The site posed a problem of mixed chemistry: aromatic side chains, charged groups and a strand with backbone available for hydrogen bonding all lay close together, so a binder had to cover nonpolar surface without stranding polar atoms. The target was a helicase from Rubrivivax pictus, possibly a single domain of it. All structures and binding outcomes described here were computed, not measured.

Target sequence: MRMREEEITVGGLSGLELLARLEESDIQLNEIARKILKGQNFKFCVSTYRVKVTIQSLNELGLPNGGTLGEAIDAAAALGYRLCPLELGPHLRLAYLNQEEGSVGFEPSKHQAPPQSITVVDQRPDKDQSEYQGFYLRRIDGKLWLRGYTSWSGHVWQPSDMLAFTVPHNAT

Starting minibinder, 66 residues: NLEGLGFSEESVRMVAEKMLEKEDFFSKEGLVLKAIKFFDKREGISEEQKQIAREVAEKAWDEYYA

Modelled complex:
């Protein structure tokens, strides 16, 4: 059973500190994920804060035929969900150790997010034809991965693709 | 290491192939745009050169995932 909604602690660690924590936990990273964590554009909160995370397929967002990331973000917003902070990716990976095995014995489509992977939605792509990068989480061959991906604003995500968003705290 | 490569059909193919080995592209167009940006950022390239780069990168994608 995949995580549906979970509150996690975010912040308090630089990109380099997060990289060290990920390596200590035997979490694998590709080169893009490493570059994002080491990059000057990796902003982080110096203190910790709690974030509610929801993981939704495009189908669950009301897009049974898929859609662009912009369309998925709009659908998520209509349900009350918001974008993730970039730093959520590595924190979610460290908190979500029981992710389901994704590609055991079966390769995903060469131009899709892998099965059972979770893409962390931290930005709205520019409407212009432009590439963008972000984090996604997968588990394959018993190994947990924090991976960086590259896509473009016009890419049509599949109905089964799973995206992470935040849920605003309503508890008062 | 792709530093020092000038624009040519061969160099675009080499760049695209290296990117495919190192990165997770969720779409062909993402590769095409990044390959164009690689050369345009370094030396500026014409619209004709951008079209050449597109065709070469698309072919590299098709061969990589054949």
């Amino acid at each position: 059973m995949r995580m549906r909604e979970e509150e996690i602690t975010v912040g308090g660690l630089s990109g380099l500190e997060l990289l060290a924590r990920l390596e200590e936990s035997d979490i694998q990273l590709n080169e893009i994920a490493r570059k994002i964590l080491k990059g000057q554009n990796f902003k982080f909160c110096v203190s910790t804060y709690r974030v509610k995370v929801t993981i939704q397929s495009l189908n669950e967002l009301g897009l049974p035929n898929g859609g662009t990331l912009g369309e998925a973000i709009d659908a998520a917003a209509a349900l009350g969900y918001r974008l993730c902070p970039l730093e959520l990716g590595p924190h979610l990976r460290l908190a979500y150790l029981n992710q389901e095995e994704g590609s055991v014995g079966f390769e995903p489509s060469k131009h899709q997010a892998p099965p059972q992977s979770i893409t962390v939605v931290d930005q709205r792509p520019d409407k212009d034809q432009s590439e963008y990068q972000g984090f996604y989480l997968r588990r394959i061959d018993g190994k947990l991965w924090l991976r960086g991906y590259t896509s473009w604003s016009g890419h049509v995500w599949q109905p089964s693709d799973m995206l992470a968003f935040t849920v605003p705290h309503n508890a008062t | 290491n792709l530093e020092g490569l000038g624009f040519s059909e061969e160099s675009v193919r080499m760049v695209a192939e290296k990117m495919l080995e190192k990165e997770d592209f969720f779409s062909k167009e993402g590769l095409v745009l990044k390959a164009i940006k690689f050369f345009d950022k370094r030396e500026g390239i014409s619209e004709e050169q951008k079209q050449i780069a597109r065709e070469v990168a698309e072919k590299a994608w098709d061969e990589y995932y054949a």

The starting design, the first reference, met the target mainly through the loop after helix 1, with further contacts from its helices.

Trial 1 made Y65F in helix 3, where binder Tyr65 lay against target Lys110 and shared a backbone hydrogen bond with it. Modeling suggested that the binder lost much of its affinity. No reliable pose emerged. Only a hydroxyl had been removed, and the earlier contacts did not explain so large an effect.

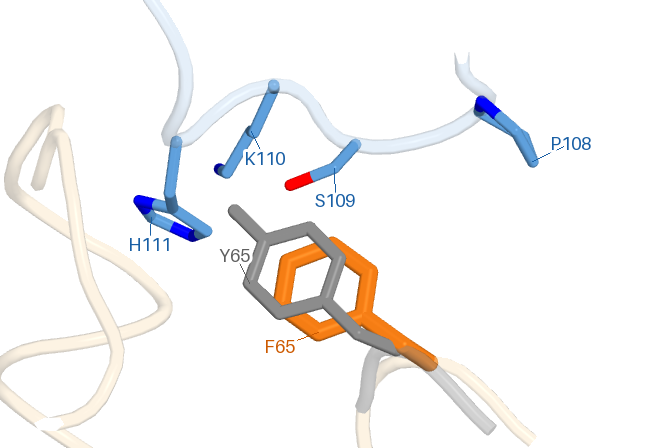
Y65F near target Lys110 and His111, with the old side chain gray, the new one orange and target residues blue. Here and below, any dashes link polar atoms that lie close in one sampled model; some don't hold up in repeat predictions, and the text doesn't count them.

Trial 2 made K34R in helix 2, where binder Lys34 only grazed target Glu131, Gln133 and Thr150. Introducing it left predicted affinity about the same. Arg34 lay against Glu131 and formed a salt bridge, whose benefit may have been offset by the cost of desolvating the charges. The reference stayed.

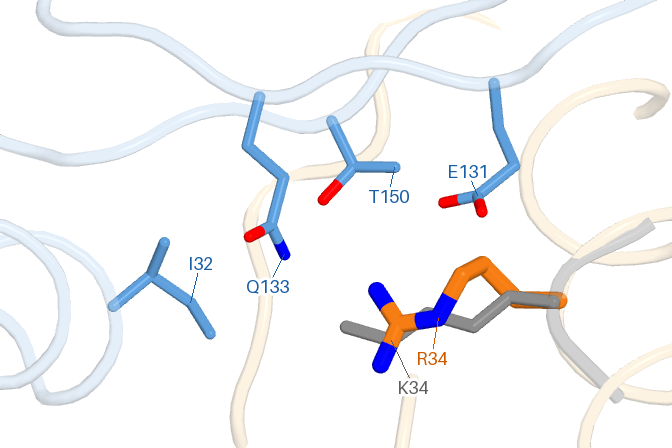
K34R beside target Glu131, Gln133 and Thr150.

Trial 3 combined E23G/D24N/F26L/A66K. In the binder's loop, Glu23 touched target Ile32 and hydrogen-bonded to Thr150. Binder Asp24 paired with target Arg147 and hydrogen-bonded to Asn30 and Tyr136, while binder Phe26 nestled among target Ala113, Tyr136, Tyr149 and Trp157. The binder's terminal Ala66 brushed target Lys110. The variant was predicted to bind far worse and could not be placed with confidence. Losing the salt bridge and the aromatic ring was a plausible cause, though neither was isolated.

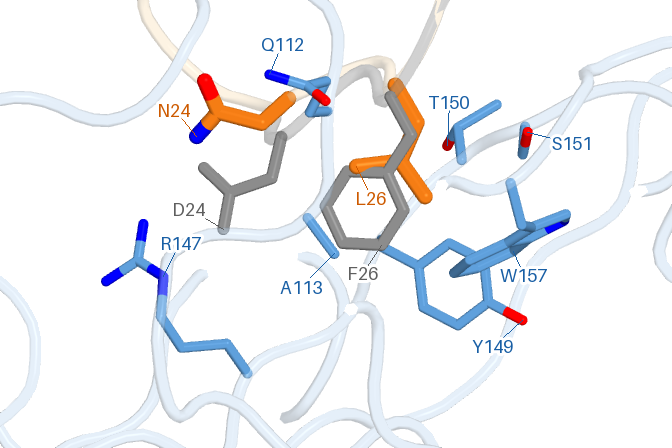
F26L and D24N laid onto the earlier pose, near target Arg147, Tyr149 and Trp157.

Trial 4 tested D24Y/F26L/E29W/K37R. Besides Asp24 and Phe26, it replaced binder Glu29, which rested on target Trp152, and binder Lys37, which paired with target Glu131. Modeling suggested a large loss of affinity, and no dependable complex formed. The loop's carboxylate and phenyl ring were again suspects, but the helix changes could have contributed.

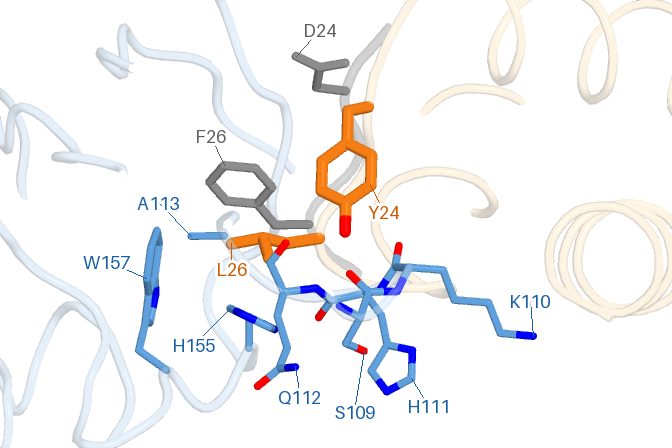
F26L and D24Y laid onto the earlier pose, near target Gln112, Ala113 and Trp157.

Trial 5 made F26P alone. Binder Phe26 both filled the aromatic cluster and hydrogen-bonded, backbone to backbone, with target Thr150. Introducing proline sharply lowered predicted affinity and left the pose undetermined. Proline has neither an aromatic ring nor a backbone NH, and it restricts loop shape, so it probably disturbed packing and strand pairing together.

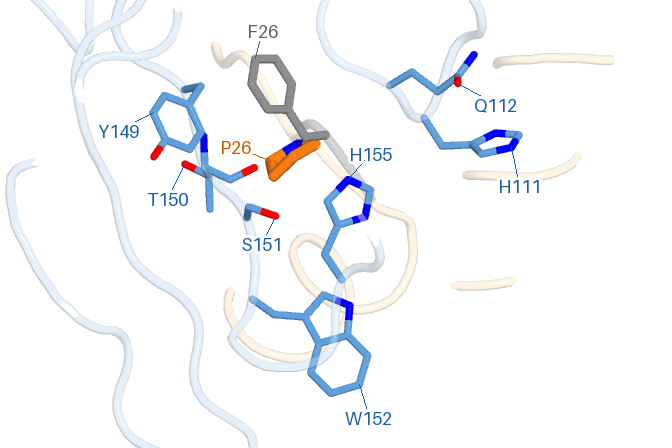
F26P laid onto the earlier pose, near target Tyr149, Thr150 and Ser151.

Trial 6 made L33V in helix 2, where binder Leu33 lay across target Gln129, Ser130 and Trp152. The variant was predicted to bind worse, and its placement was uncertain. Valine is shorter and less suited to helices, either of which might have loosened this patch.

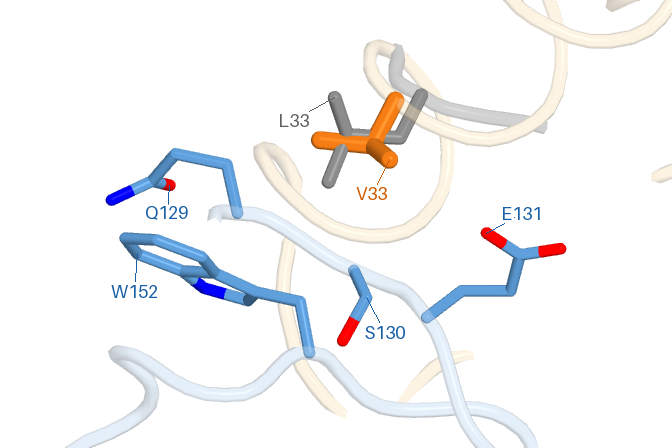
L33V beside target Gln129, Ser130 and Trp152.

Trial 7 applied E29I/A66Q, still to the starting design, in which Glu29 leaned on target Trp152 and Ala66 scarcely reached target Lys110. Modeling suggested that the binder gained affinity. Ile29 kept the Trp152 contact, and Gln66 made no lasting contact. A nonpolar side chain might have suited the indole, but neither change could be credited separately. This variant became the reference.

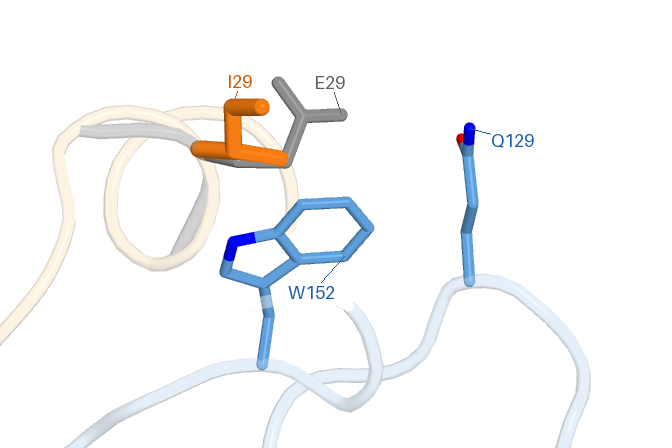
E29I beside target Gln129 and Trp152.

Trial 8 made S27D in the loop, where binder Ser27 hydrogen-bonded to target Trp152 and touched His155. Introducing aspartate raised predicted affinity. Asp27 hydrogen-bonded to both residues and lay against them. Elsewhere, binder Glu23 gained a hydrogen bond to target Gln133, and binder Lys34 settled against target Glu131. A charged acceptor plausibly suited the ring NH groups of tryptophan and histidine. The change was kept.

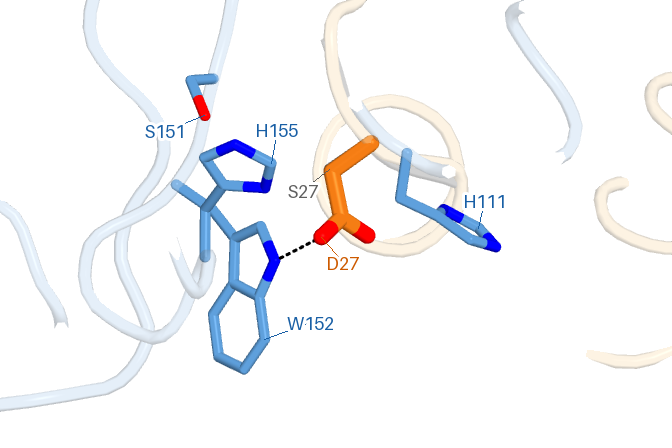
S27D beside target Trp152 and His155.

Trial 9 made G30A in helix 2, where binder Gly30 had only glancing contact with target Glu131 and Trp152. The variant was predicted to bind better. Ala30 fitted against target Thr150, Ser151 and Trp152. Its methyl probably filled a small gap, and alanine may also have steadied the helix. The change joined the reference.

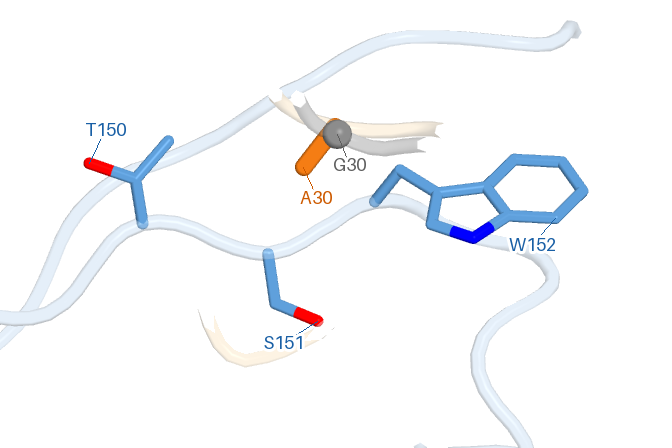
G30A beside target Thr150, Ser151 and Trp152.

Trial 10 combined I29E/E43Q/Y64K/Y65F. Binder Ile29 touched target Trp152, binder Tyr65 now rested on target His111, and binder Glu43 and Tyr64 had no persistent target partners. Modeling suggested a gain in affinity, and all four changes were carried forward. Glu29 still touched Trp152, Phe65 met target Glu107, and Gln43 and Lys64 stayed unengaged. Binder Phe26 traded target Pro114 for Ser151 and His155, while binder Asp27 and Ala30 lost some packing. The contacts singled out no cause. Y65F, damaging alone in trial 1, was accommodated in this background, and Ile29 proved dispensable.

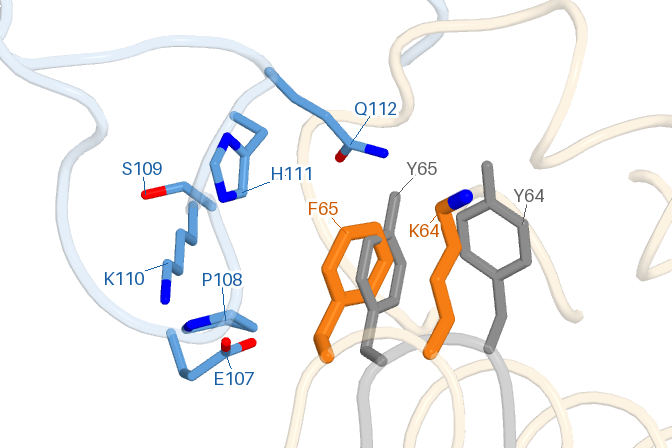
Y65F and Y64K near target Glu107, Lys110 and His111.

Trial 11 tested E23R/D24L/F26L/L33A. Binder Glu23 hydrogen-bonded to target Thr150 but sat near the like charge of target Glu131. Binder Asp24, Phe26 and Leu33 engaged the target's Arg147, aromatic cluster and Trp152, respectively. Introducing the set greatly lowered predicted affinity, with no trustworthy pose. Any relief of charge repulsion was presumably outweighed by lost polar bonds and packing.

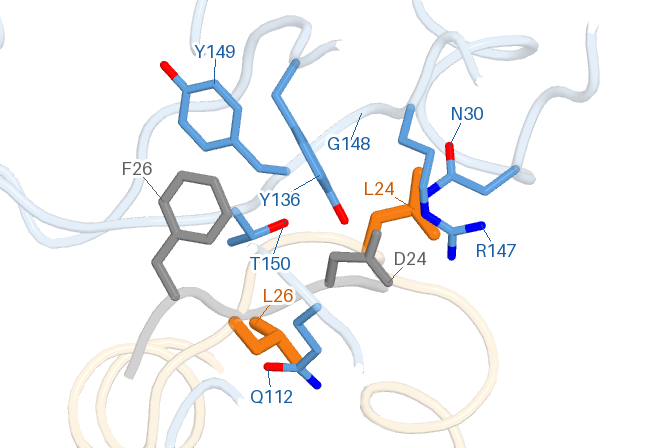
D24L and F26L laid onto the earlier pose, near target Asn30, Tyr136, Arg147 and Tyr149.

Trial 12 combined F25L/F26I/E29I/K37H. Binder Phe25 lay on target Thr150 and binder Phe26 in the aromatic cluster, while binder Glu29 and Lys37 met target Trp152 and Glu131. The variant was predicted to bind far worse and found no well-defined position. Blame could not be divided, although every variant lacking Phe26 had fared badly, consistent with a need for its broad, flat ring.

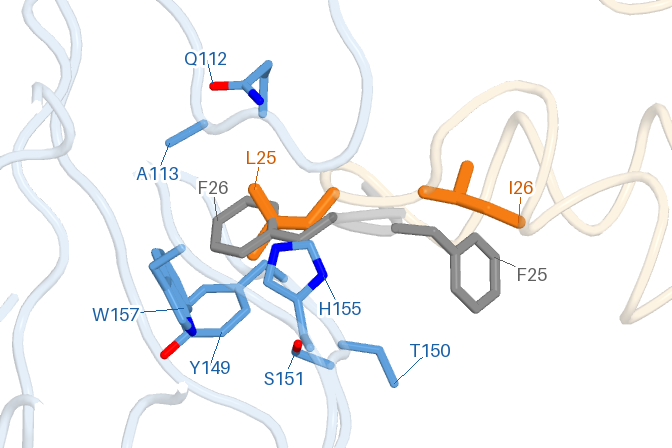
F26I and F25L near target Tyr149, Thr150 and Trp157.

Trial 13 made the reversion D27S, removing the binder carboxylate that hydrogen-bonded to target Trp152 and His155. Modeling suggested that the binder lost affinity. Ser27 still bonded to Trp152 but merely touched His155, and binder Phe26 lost contact with target Ser151 and His155. This agreed with trial 8 in suggesting that aspartate was the better partner for these rings.

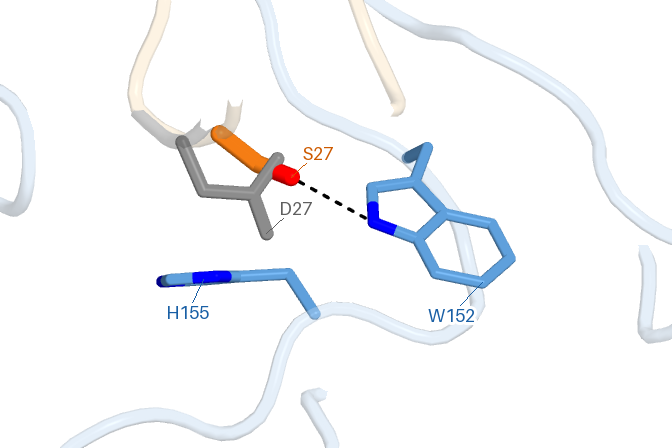
D27S beside target Trp152 and His155.

Trial 14 made A30L, where binder Ala30 sat against target Ser151. Introducing leucine lowered predicted affinity steeply. Leu30 reached target Glu131, Thr150, Ser151 and Trp152, and the contacts of binder Phe26 rearranged. Despite the wider contact, the likely reading was crowding, in a space that accepted a methyl but not a bulky branched chain.

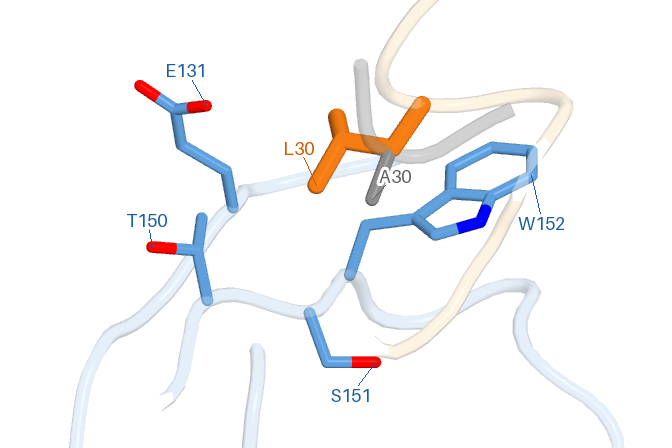
A30L beside target Glu131, Thr150, Ser151 and Trp152.

Trial 15 tested A30R/L33I/K34L/F65N. Binder Ala30 touched target Ser151, binder Leu33 covered target Ser130 and Trp152, binder Lys34 by now formed a salt bridge with target Glu131, and binder Phe65 lay on target Glu107. The variant was predicted to bind far worse, in a shifted pose. Arg30 paired with Glu131 and Asn65 hydrogen-bonded to target Ser109, but Ile33 and Leu34 largely disengaged. Binder Glu23 and Asp24 lost their hydrogen bonds to target Thr150 and Asn30, respectively. Bulk at position 30 may have displaced the binder, though the other changes could have shared in this.

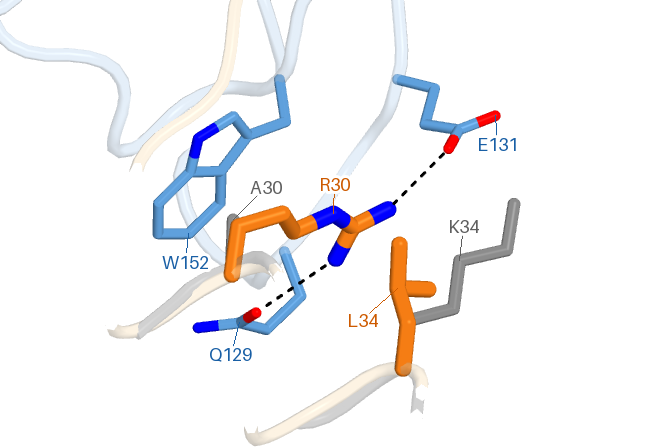
A30R and K34L near target Gln129, Glu131 and Trp152, with the old binder laid onto the new pose.

Trial 16 made D27N, putting a neutral amide where binder Asp27 hydrogen-bonded to target Trp152 and His155. Modeling suggested a large loss of affinity. Asn27 kept those hydrogen bonds, while binder Phe26 again slipped from target Ser151 and His155. The advantage of aspartate therefore seemed to lie in its charge, beyond hydrogen bonding alone. The contacts did not explain why asparagine cost more than serine.

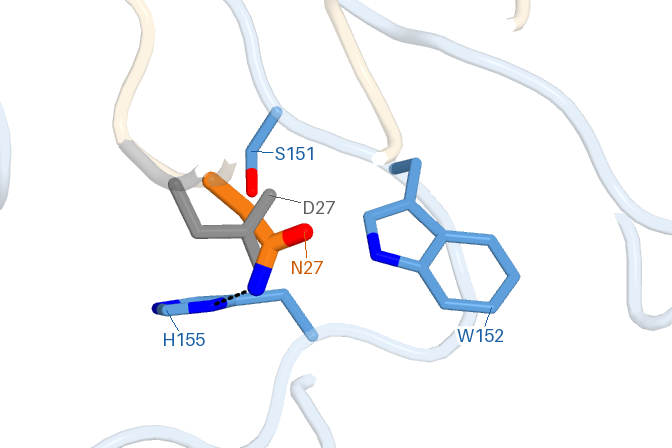
D27N beside target Ser151, Trp152 and His155.

The best design was the reference from trial 10, carrying S27D/G30A/E43Q/Y64K/Y65F/A66Q, with position 29 back at glutamate. It was predicted to bind far better than the start, through a confidently modeled interface.

Final sequence: NLEGLGFSEESVRMVAEKMLEKEDFFDKEALVLKAIKFFDKRQGISEEQKQIAREVAEKAWDEKFQ

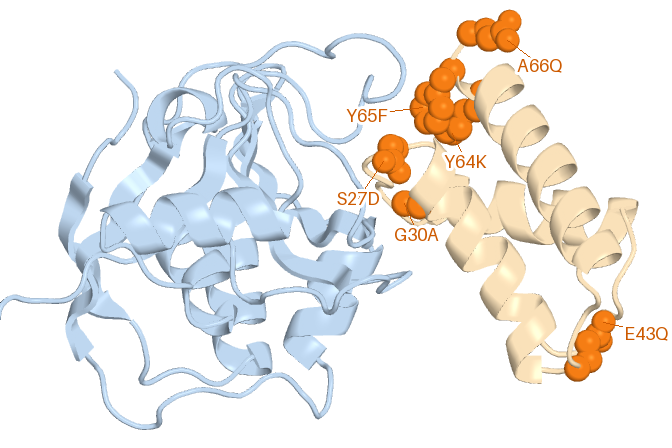
The final complex, with the target pale blue, the binder pale orange and side chains that differ from the start as orange spheres.

The predictions favored a binder whose loop paired with the backbone of target Thr150 and presented three side chains: Asp24 toward target Arg147, Asn30 and Tyr136; Phe26 into the cluster of target Tyr136, Tyr149 and Trp157; and Asp27 toward target Trp152 and His155. Single changes supported positions 26 and 27, whereas the case for Asp24 rested on its contacts and on combined changes. Along binder helix 2, they favored a small alanine at 30, leucine at 33 against target Trp152, and positive side chains at 34 and 37 near target Glu131. Preferences at binder positions 29 and 65 were unresolved or depended on context. They argued against replacing Phe26, neutralizing Asp27, shortening Leu33 or adding bulk at position 30, even where a replacement kept or extended the contacts.